# Editing a nanobody against a Streptomyces ferredoxin

This site on a ferredoxin from an unclassified Streptomyces posed a mixed chemical problem. A glycine-rich loop offered exposed backbone, hydrophobic side chains lay around it, and an acidic helix ran alongside. A binder had to cover the greasy parts without burying polar groups unpaired.

Target sequence: MVWQVSVDRKLCLGSGICAALAPELFEMSEERSRVRHGETAPDETVLDAAESCPALAISVKDGTRTVGPRP

Starting nanobody (VHH): QVQLVESGGGLAKPGGSLRLSCVATGTLSNVKAKGWYRQAPGKDRELVAEIFSDGGIRYADSVKGRFTISRDDAKNAVYLQMSDLKSEDTAVYYCNIISRNRPGGHYYPTNYWGQGTRVTVSS

All structures and binding outcomes here were computed predictions, with nothing measured. Numbering runs sequentially along each chain and follows no antibody scheme.

At the start, the binder's framework covered target Leu13, its CDR2 lay along Gly14 to Ala20, and its CDR3 reached Asp48, Ser52 and Pro54. Each variant was made from the parent sequence, meaning the best design up to then. Edited residues always belong to the binder, and the partners they touched belong to the target.

## 1. Positions 106 and 108

The CDR3 edits were histidine 106 to glutamate and tyrosine 108 to arginine. Neither original residue had a steady partner. The pair was expected to improve binding and was carried forward.

Glu106 stayed free, while Arg108 lay against target Glu51 and hydrogen-bonded to the backbone of Arg70. A long cation suits that acidic neighbourhood, so Arg108 was the likelier contributor, although it was not tested alone.

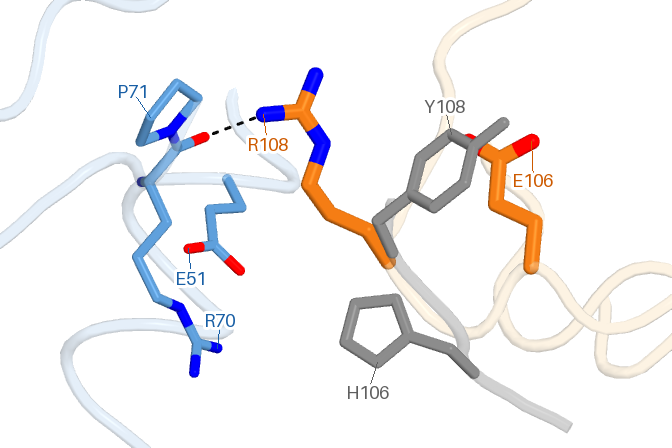
Tyrosine 108 to arginine and histidine 106 to glutamate near target Glu51, Arg70 and Pro71, with old side chains gray, new ones orange and target residues blue. Here and below, any dashes link polar atoms that lie close in one sampled model; the text goes by what most predictions agree on, which may be fewer bonds.

## 2. Positions 100, 109 and 111

This variant changed arginine 100 to tyrosine, proline 109 to arginine and asparagine 111 to tyrosine, all in CDR3. Arg100 had formed a salt bridge with target Asp48, and Pro109 had rested on Glu51 and Ser52. Asn111 had hydrogen-bonded to the Ser52 backbone and touched Pro54. Relative to the parent sequence, the predicted interaction became much weaker.

No reliable pose emerged. Lost polar bonds and added bulk could both have contributed.

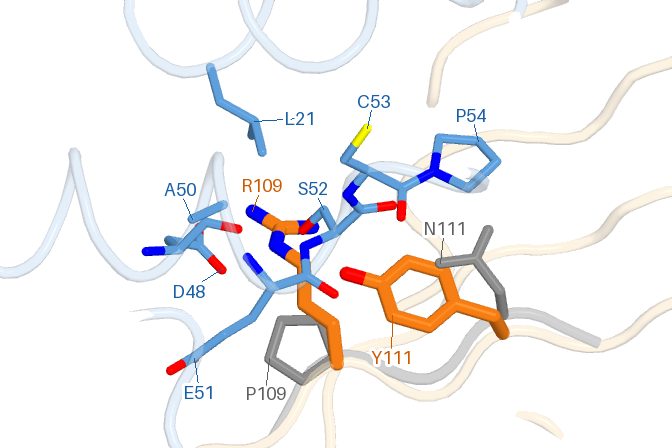
Proline 109 to arginine and asparagine 111 to tyrosine, laid onto the parent's pose near target Asp48, Glu51, Ser52 and Pro54.

## 3. Position 103

Proline 103 to arginine altered a CDR3 residue with no lasting target contact. Against the parent sequence, the variant was predicted to bind tighter, and it became the new parent.

Arg103 also lacked a partner. Elsewhere, binder Ile98 gained contact with target Pro54, and Arg108 lost its packing on Glu51. Altered loop flexibility or attraction to the acidic target may have helped, but the contacts gave no clear explanation.

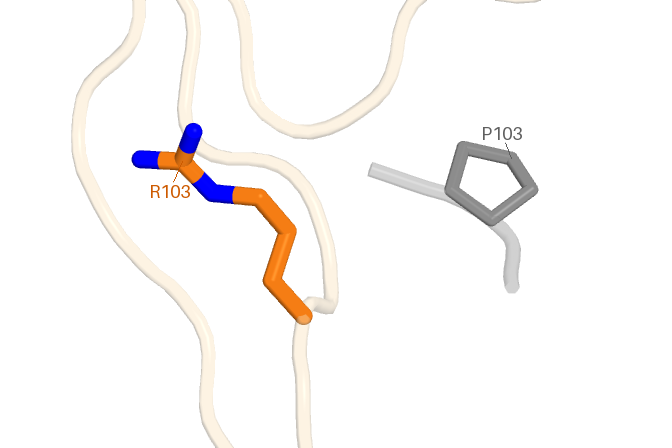
Proline 103 to arginine, with the old binder laid onto the new pose and no target residue close enough to draw.

## 4. Position 111

Asparagine 111 to alanine removed the amide from the residue that bonded to the target's Ser52 backbone and touched Pro54. The edit was expected to weaken binding greatly.

Ala111 still touched Pro54, but the hydrogen bond was gone. This suggested that packing alone was insufficient here.

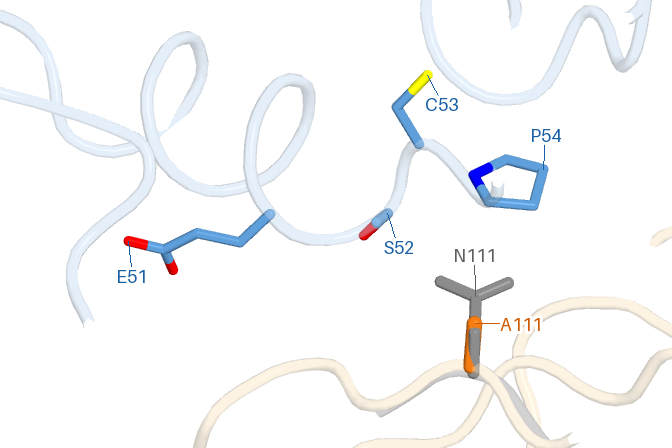
Asparagine 111 to alanine beside target Ser52, Cys53 and Pro54.

## 5. Position 111

Asparagine 111 to glycine removed the whole side chain facing target Ser52 and Pro54. Compared with the parent sequence, this made the modelled interaction far weaker.

The complex could not be placed with confidence. Glycine offers neither an amide nor side-chain packing, and it may also have loosened the base of CDR3.

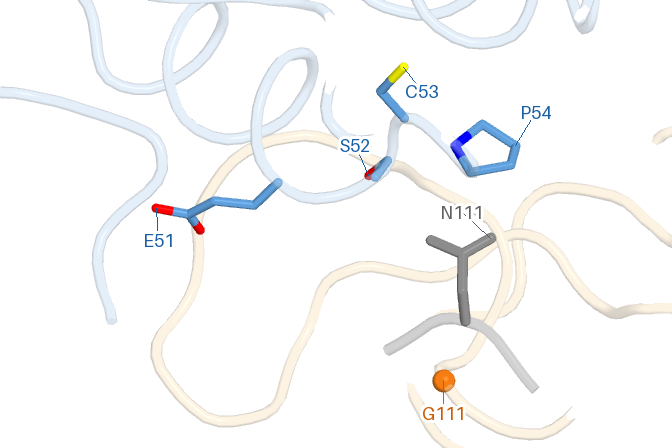
Asparagine 111 to glycine, laid onto the parent's pose near target Ser52, Cys53 and Pro54.

## 6. Positions 98 and 108

The CDR3 edits were isoleucine 98 to valine and arginine 108 to serine. Ile98 had nestled against target Ile17, Ser52 and Pro54. Arg108 by now formed a salt bridge with Glu51 and bonded to the backbone of Arg70 and Pro71, despite Arg70's like charge. The variant was predicted to bind much more weakly than its parent.

Its pose was uncertain. Both replacements were shorter, and serine probably could not span the gap that arginine had bridged.

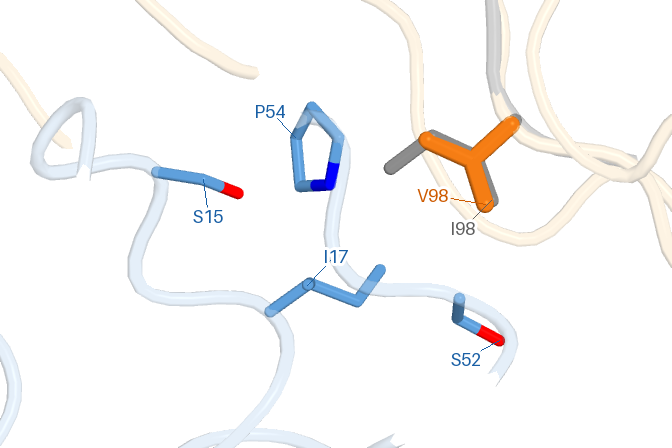
Isoleucine 98 to valine near target Ser15, Ile17, Ser52 and Pro54.

## 7. Positions 29, 56 and 101

This variant combined serine 29 to phenylalanine in CDR1, glycine 56 to serine in CDR2 and asparagine 101 to valine in CDR3. None of the old residues steadily touched the target. The edits were expected to improve binding, and all were kept.

The new residues made no steady contacts either, though binder Pro109 now reached target Asp48. An indirect effect on loop shape was plausible, but no single edit could be credited.

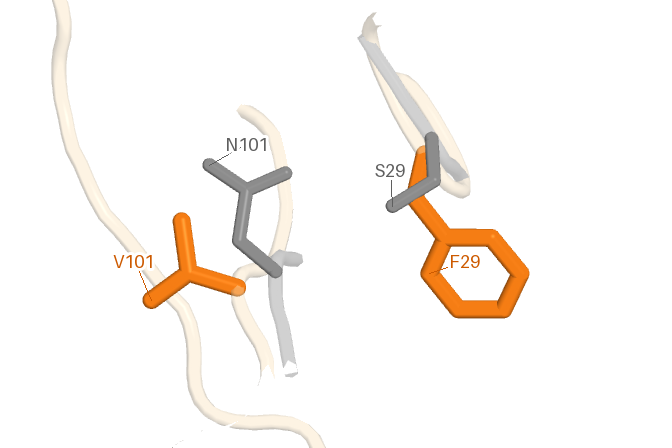
Serine 29 to phenylalanine and asparagine 101 to valine, with no target residue close enough to draw.

## 8. Position 32

Lysine 32 to phenylalanine changed a CDR1 residue that had paired with target Asp48 at the start but now only grazed Ile17. Relative to the parent sequence, the computed interaction was far weaker.

Phe32 merely brushed Ile17 and Ser52, while binder Leu47 lost contact with Ser15 and several contacts formed elsewhere. These shifts did not explain the large drop, though a rigid ring may have fitted poorly.

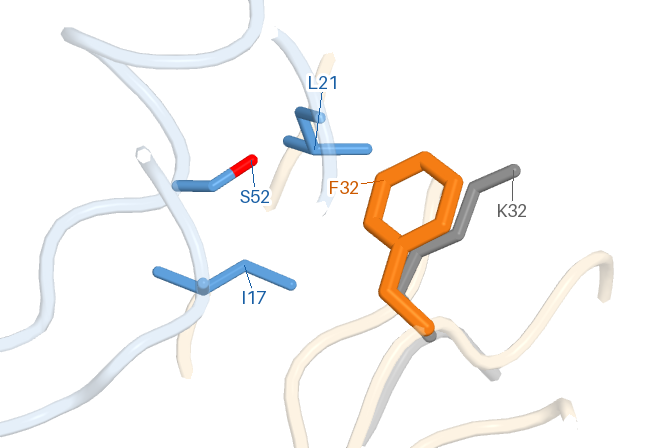
Lysine 32 to phenylalanine near target Ile17, Leu21 and Ser52.

## 9. Positions 52 and 58

The CDR2 edits were phenylalanine 52 to asparagine and arginine 58 to histidine. Phe52 had covered target Gly16, Ile17 and Ala20, while Arg58 had bonded to the Gly14 backbone and leaned on Met28. Of the two designs, the variant was predicted to bind far more weakly.

Asn52 scarcely reached Ile17, His58 had no steady partner, and binder Asp61 lost its hold on target Glu31. The shorter side chains apparently left this flank uncovered.

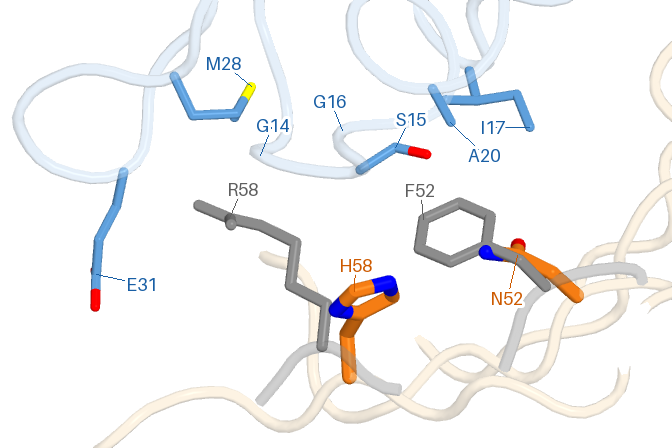
Phenylalanine 52 to asparagine and arginine 58 to histidine near target Gly14, Ile17, Ala20 and Met28.

## 10. Positions 100 and 108

Arginine 100 to lysine and arginine 108 to tryptophan replaced the partners of target Asp48 and Glu51, respectively. The pair was expected to weaken binding sharply.

Lys100 found no steady partner, and Trp108 lay against Glu51 and Arg70 without the former polar bonds. Binder Lys32 took over Asp48, but that seemingly did not make up for losing both arginines.

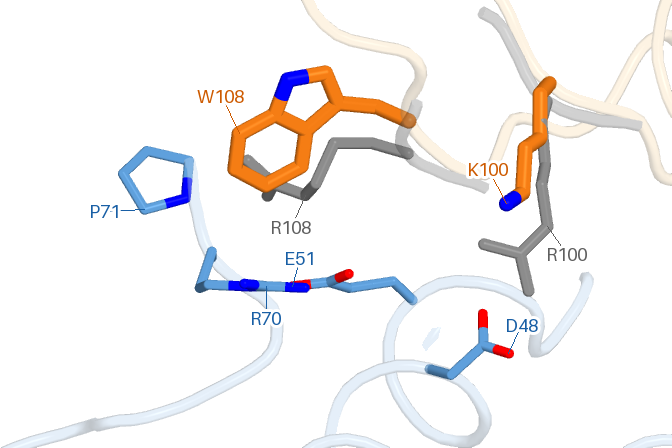
Arginine 108 to tryptophan and arginine 100 to lysine near target Asp48, Glu51, Arg70 and Pro71.

## 11. Positions 50, 52 and 109

This variant changed glutamate 50 to aspartate, phenylalanine 52 to tyrosine and proline 109 to arginine. Glu50, in CDR2, had hydrogen-bonded to target Ser15. Phe52 had covered the Ile17 patch, and Pro109 had rested on Asp48, Glu51 and Ser52. Together the edits made the predicted interaction much weaker than the parent's.

No trustworthy pose was found. Aspartate may have fallen short of Ser15, or the loop may have needed proline's rigidity.

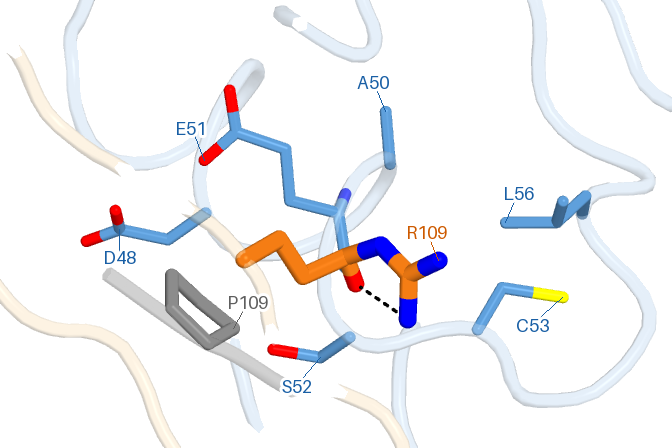
Proline 109 to arginine near target Asp48, Glu51 and Ser52.

## 12. Positions 56, 108 and 111

The edits were serine 56 to arginine, arginine 108 to serine and asparagine 111 to glutamate. Ser56 had been free, Arg108 had linked target Glu51 with the Arg70 and Pro71 backbone, and Asn111 had bonded to Ser52. Set against its parent, the variant was predicted to bind far less tightly.

The binder had no dependable placement. Charged glutamate cannot donate a hydrogen bond to a backbone carbonyl, which may have compounded the loss of Arg108.

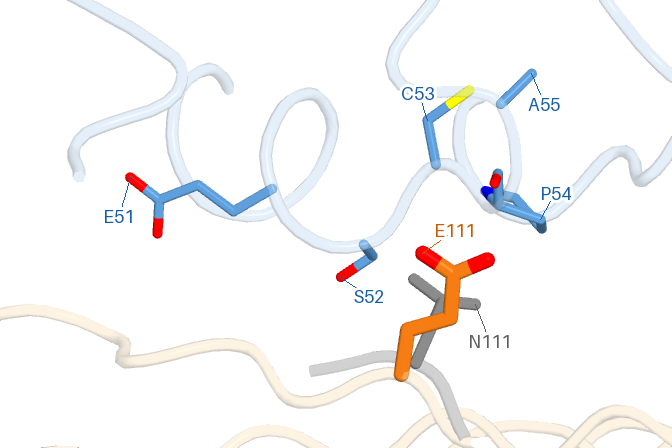
Asparagine 111 to glutamate, laid onto the parent's pose near target Glu51, Ser52, Cys53 and Pro54.

## 13. Positions 98, 100 and 108

Isoleucine 98 to valine, arginine 100 to asparagine and arginine 108 to tyrosine altered the CDR3 residues facing target Ile17, Asp48 and Glu51, respectively. The combination was expected to weaken binding greatly.

Val98 kept Ile17 and Ser52 but missed Pro54. Asn100 had no steady partner, and Tyr108 touched only Arg70. Binder Lys32 again picked up Asp48, yet neutral side chains appeared to be poor substitutes along this acidic helix.

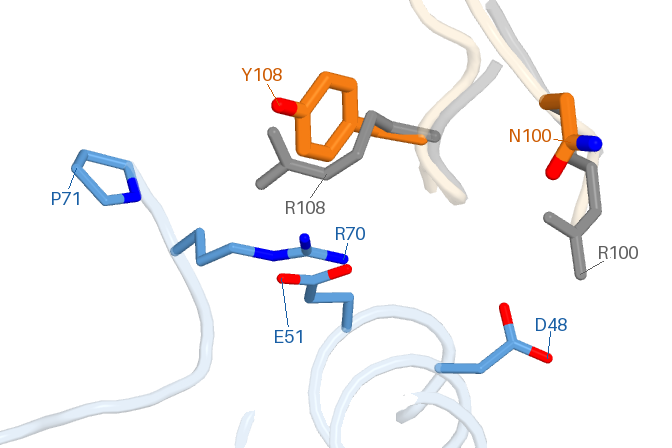
Arginine 108 to tyrosine and arginine 100 to asparagine near target Asp48, Glu51, Arg70 and Pro71.

## 14. Positions 98 and 108

The edits were isoleucine 98 to tryptophan and arginine 108 to asparagine. Ile98 had sat between target Ile17, Ser52 and Pro54, and Arg108 had paired with Glu51. Relative to the parent sequence, the modelled interaction became far weaker.

The pose was unresolved. Tryptophan may have overfilled the space, while asparagine lacked arginine's charge and reach.

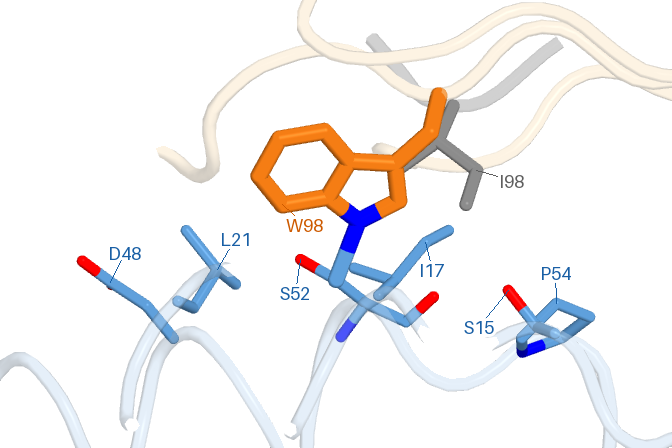
Isoleucine 98 to tryptophan near target Ile17, Ser52 and Pro54.

## 15. Positions 50, 58 and 59

This CDR2 variant changed glutamate 50 to leucine, arginine 58 to tyrosine and tyrosine 59 to leucine. Glu50 had bonded to target Ser15 and Arg58 to the Gly14 backbone, while Tyr59 had skimmed Glu31. The variant was predicted to bind much more weakly than the parent sequence.

No convincing pose resulted. The greasier surface probably left polar groups on the target loop unsatisfied.

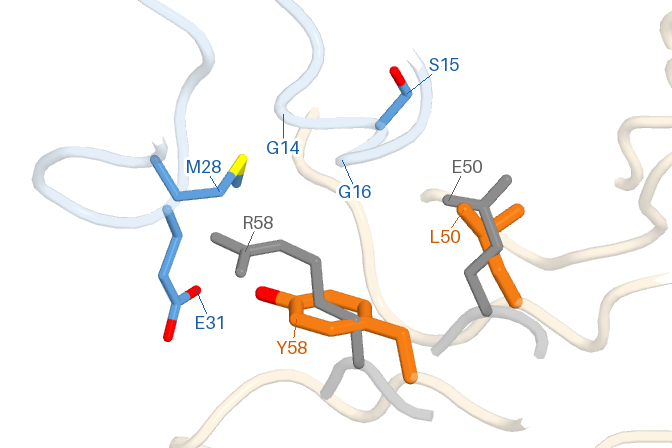
Arginine 58 to tyrosine and glutamate 50 to leucine near target Gly14, Ser15, Gly16 and Met28.

## 16. Positions 33, 52 and 108

The edits were alanine 33 to glutamate in CDR1, phenylalanine 52 to leucine and arginine 108 to lysine. Ala33 had grazed target Ile17, Phe52 had covered Gly16, Ile17 and Ala20, and Arg108 had bridged Glu51 and the Arg70 and Pro71 backbone. The set was expected to weaken binding substantially.

Glu33 still only grazed Ile17, Leu52 retained Ile17 alone, and Lys108 just brushed Arg70 and Pro71. Preserving hydrophobicity and charge apparently did not replace the flat ring and the branched guanidinium group.

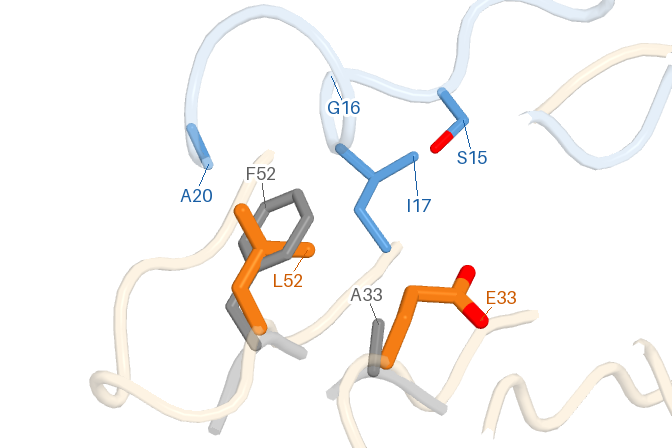
Phenylalanine 52 to leucine and alanine 33 to glutamate near target Gly16, Ile17 and Ala20.

## 17. Positions 52 and 58

Phenylalanine 52 to tryptophan and arginine 58 to serine changed the residues covering the target's Ile17 patch and holding Gly14 and Met28. Compared with the parent sequence, they made the predicted interaction far weaker.

The pose remained uncertain. The larger ring may have crowded the patch, or serine may have been too short to reach Gly14.

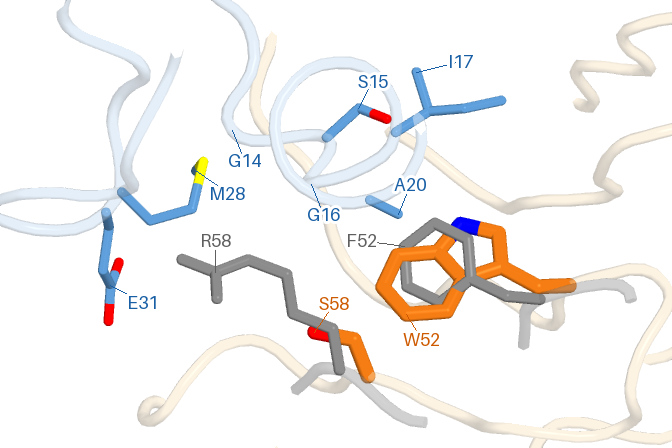
Phenylalanine 52 to tryptophan and arginine 58 to serine near target Gly14, Ile17, Ala20 and Met28.

## 18. Positions 32 and 106

The edits were lysine 32 to leucine and glutamate 106 to histidine, the starting residue. Lys32 had grazed target Ile17, and Glu106 had come to lie near the like-charged Glu44. Against its parent, the variant was predicted to bind tighter, and both edits were kept.

Leu32 still only brushed Ile17, and His106 had no steady partner. Binder Glu50 and Arg58 gained contacts with target Gly16, and binder Tyr37 reached Pro54 as Ile98 lost it. Relief of repulsion may have helped, as might leucine fitting where phenylalanine had not, but the edits were not separated.

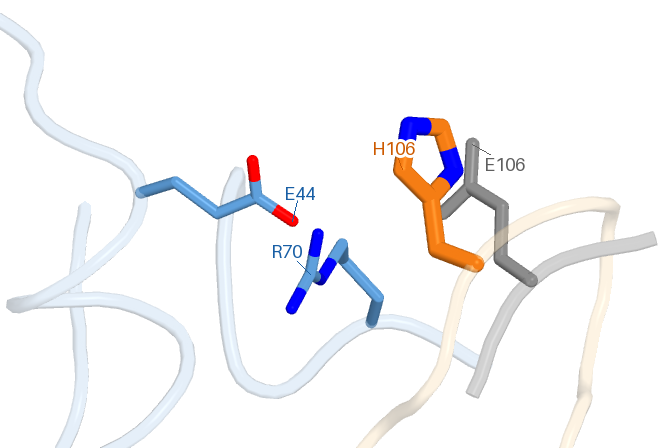
Glutamate 106 to histidine near target Glu44 and Arg70.

## The best design

Variant 18 was the best overall, with a confidently modelled interface and far stronger predicted binding than the start. It differed from the start by Phe29, Leu32, Ser56, Val101, Arg103 and Arg108.

Final sequence: QVQLVESGGGLAKPGGSLRLSCVATGTLFNVLAKGWYRQAPGKDRELVAEIFSDGSIRYADSVKGRFTISRDDAKNAVYLQMSDLKSEDTAVYYCNIISRVRRGGHYRPTNYWGQGTRVTVSS

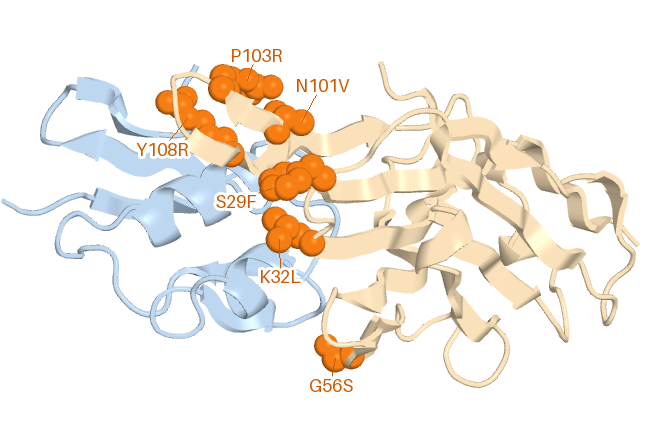
The whole final complex, with the target pale blue, the binder pale orange and side chains that differ from the start as orange spheres.

## What the predictions favored

Along the target's glycine-rich loop, the predictions favored hydrogen-bonding partners with enough reach: binder Glu50 for Ser15 and Gly16, and Arg58 for Gly14. Hydrophobic cover came from binder Phe52 over Ile17 and Ala20, and Ile98 against Ile17. Framework Tyr37, Arg45, Leu47 and Trp113 surrounded target Leu13 throughout the comparison of start and finish, but were never edited.

At the acidic helix, they favored binder Arg100 facing Asp48, compact Pro109 against the helix, and Asn111 bonding to the Ser52 and Cys53 backbone. Arg108 extended the interface to target Arg70 and Pro71, although its salt bridge with Glu51 was absent from the final model.

The clearest things to avoid were alanine or glycine at binder position 111 and phenylalanine at 32, each tested alone. Combined edits also argued against swapping the interface arginines, even for lysine, resizing Phe52 or Ile98, and possibly placing an acid near target Glu44. Every predicted gain came from editing positions that had little or no steady target contact, while leaving the established interface residues in place.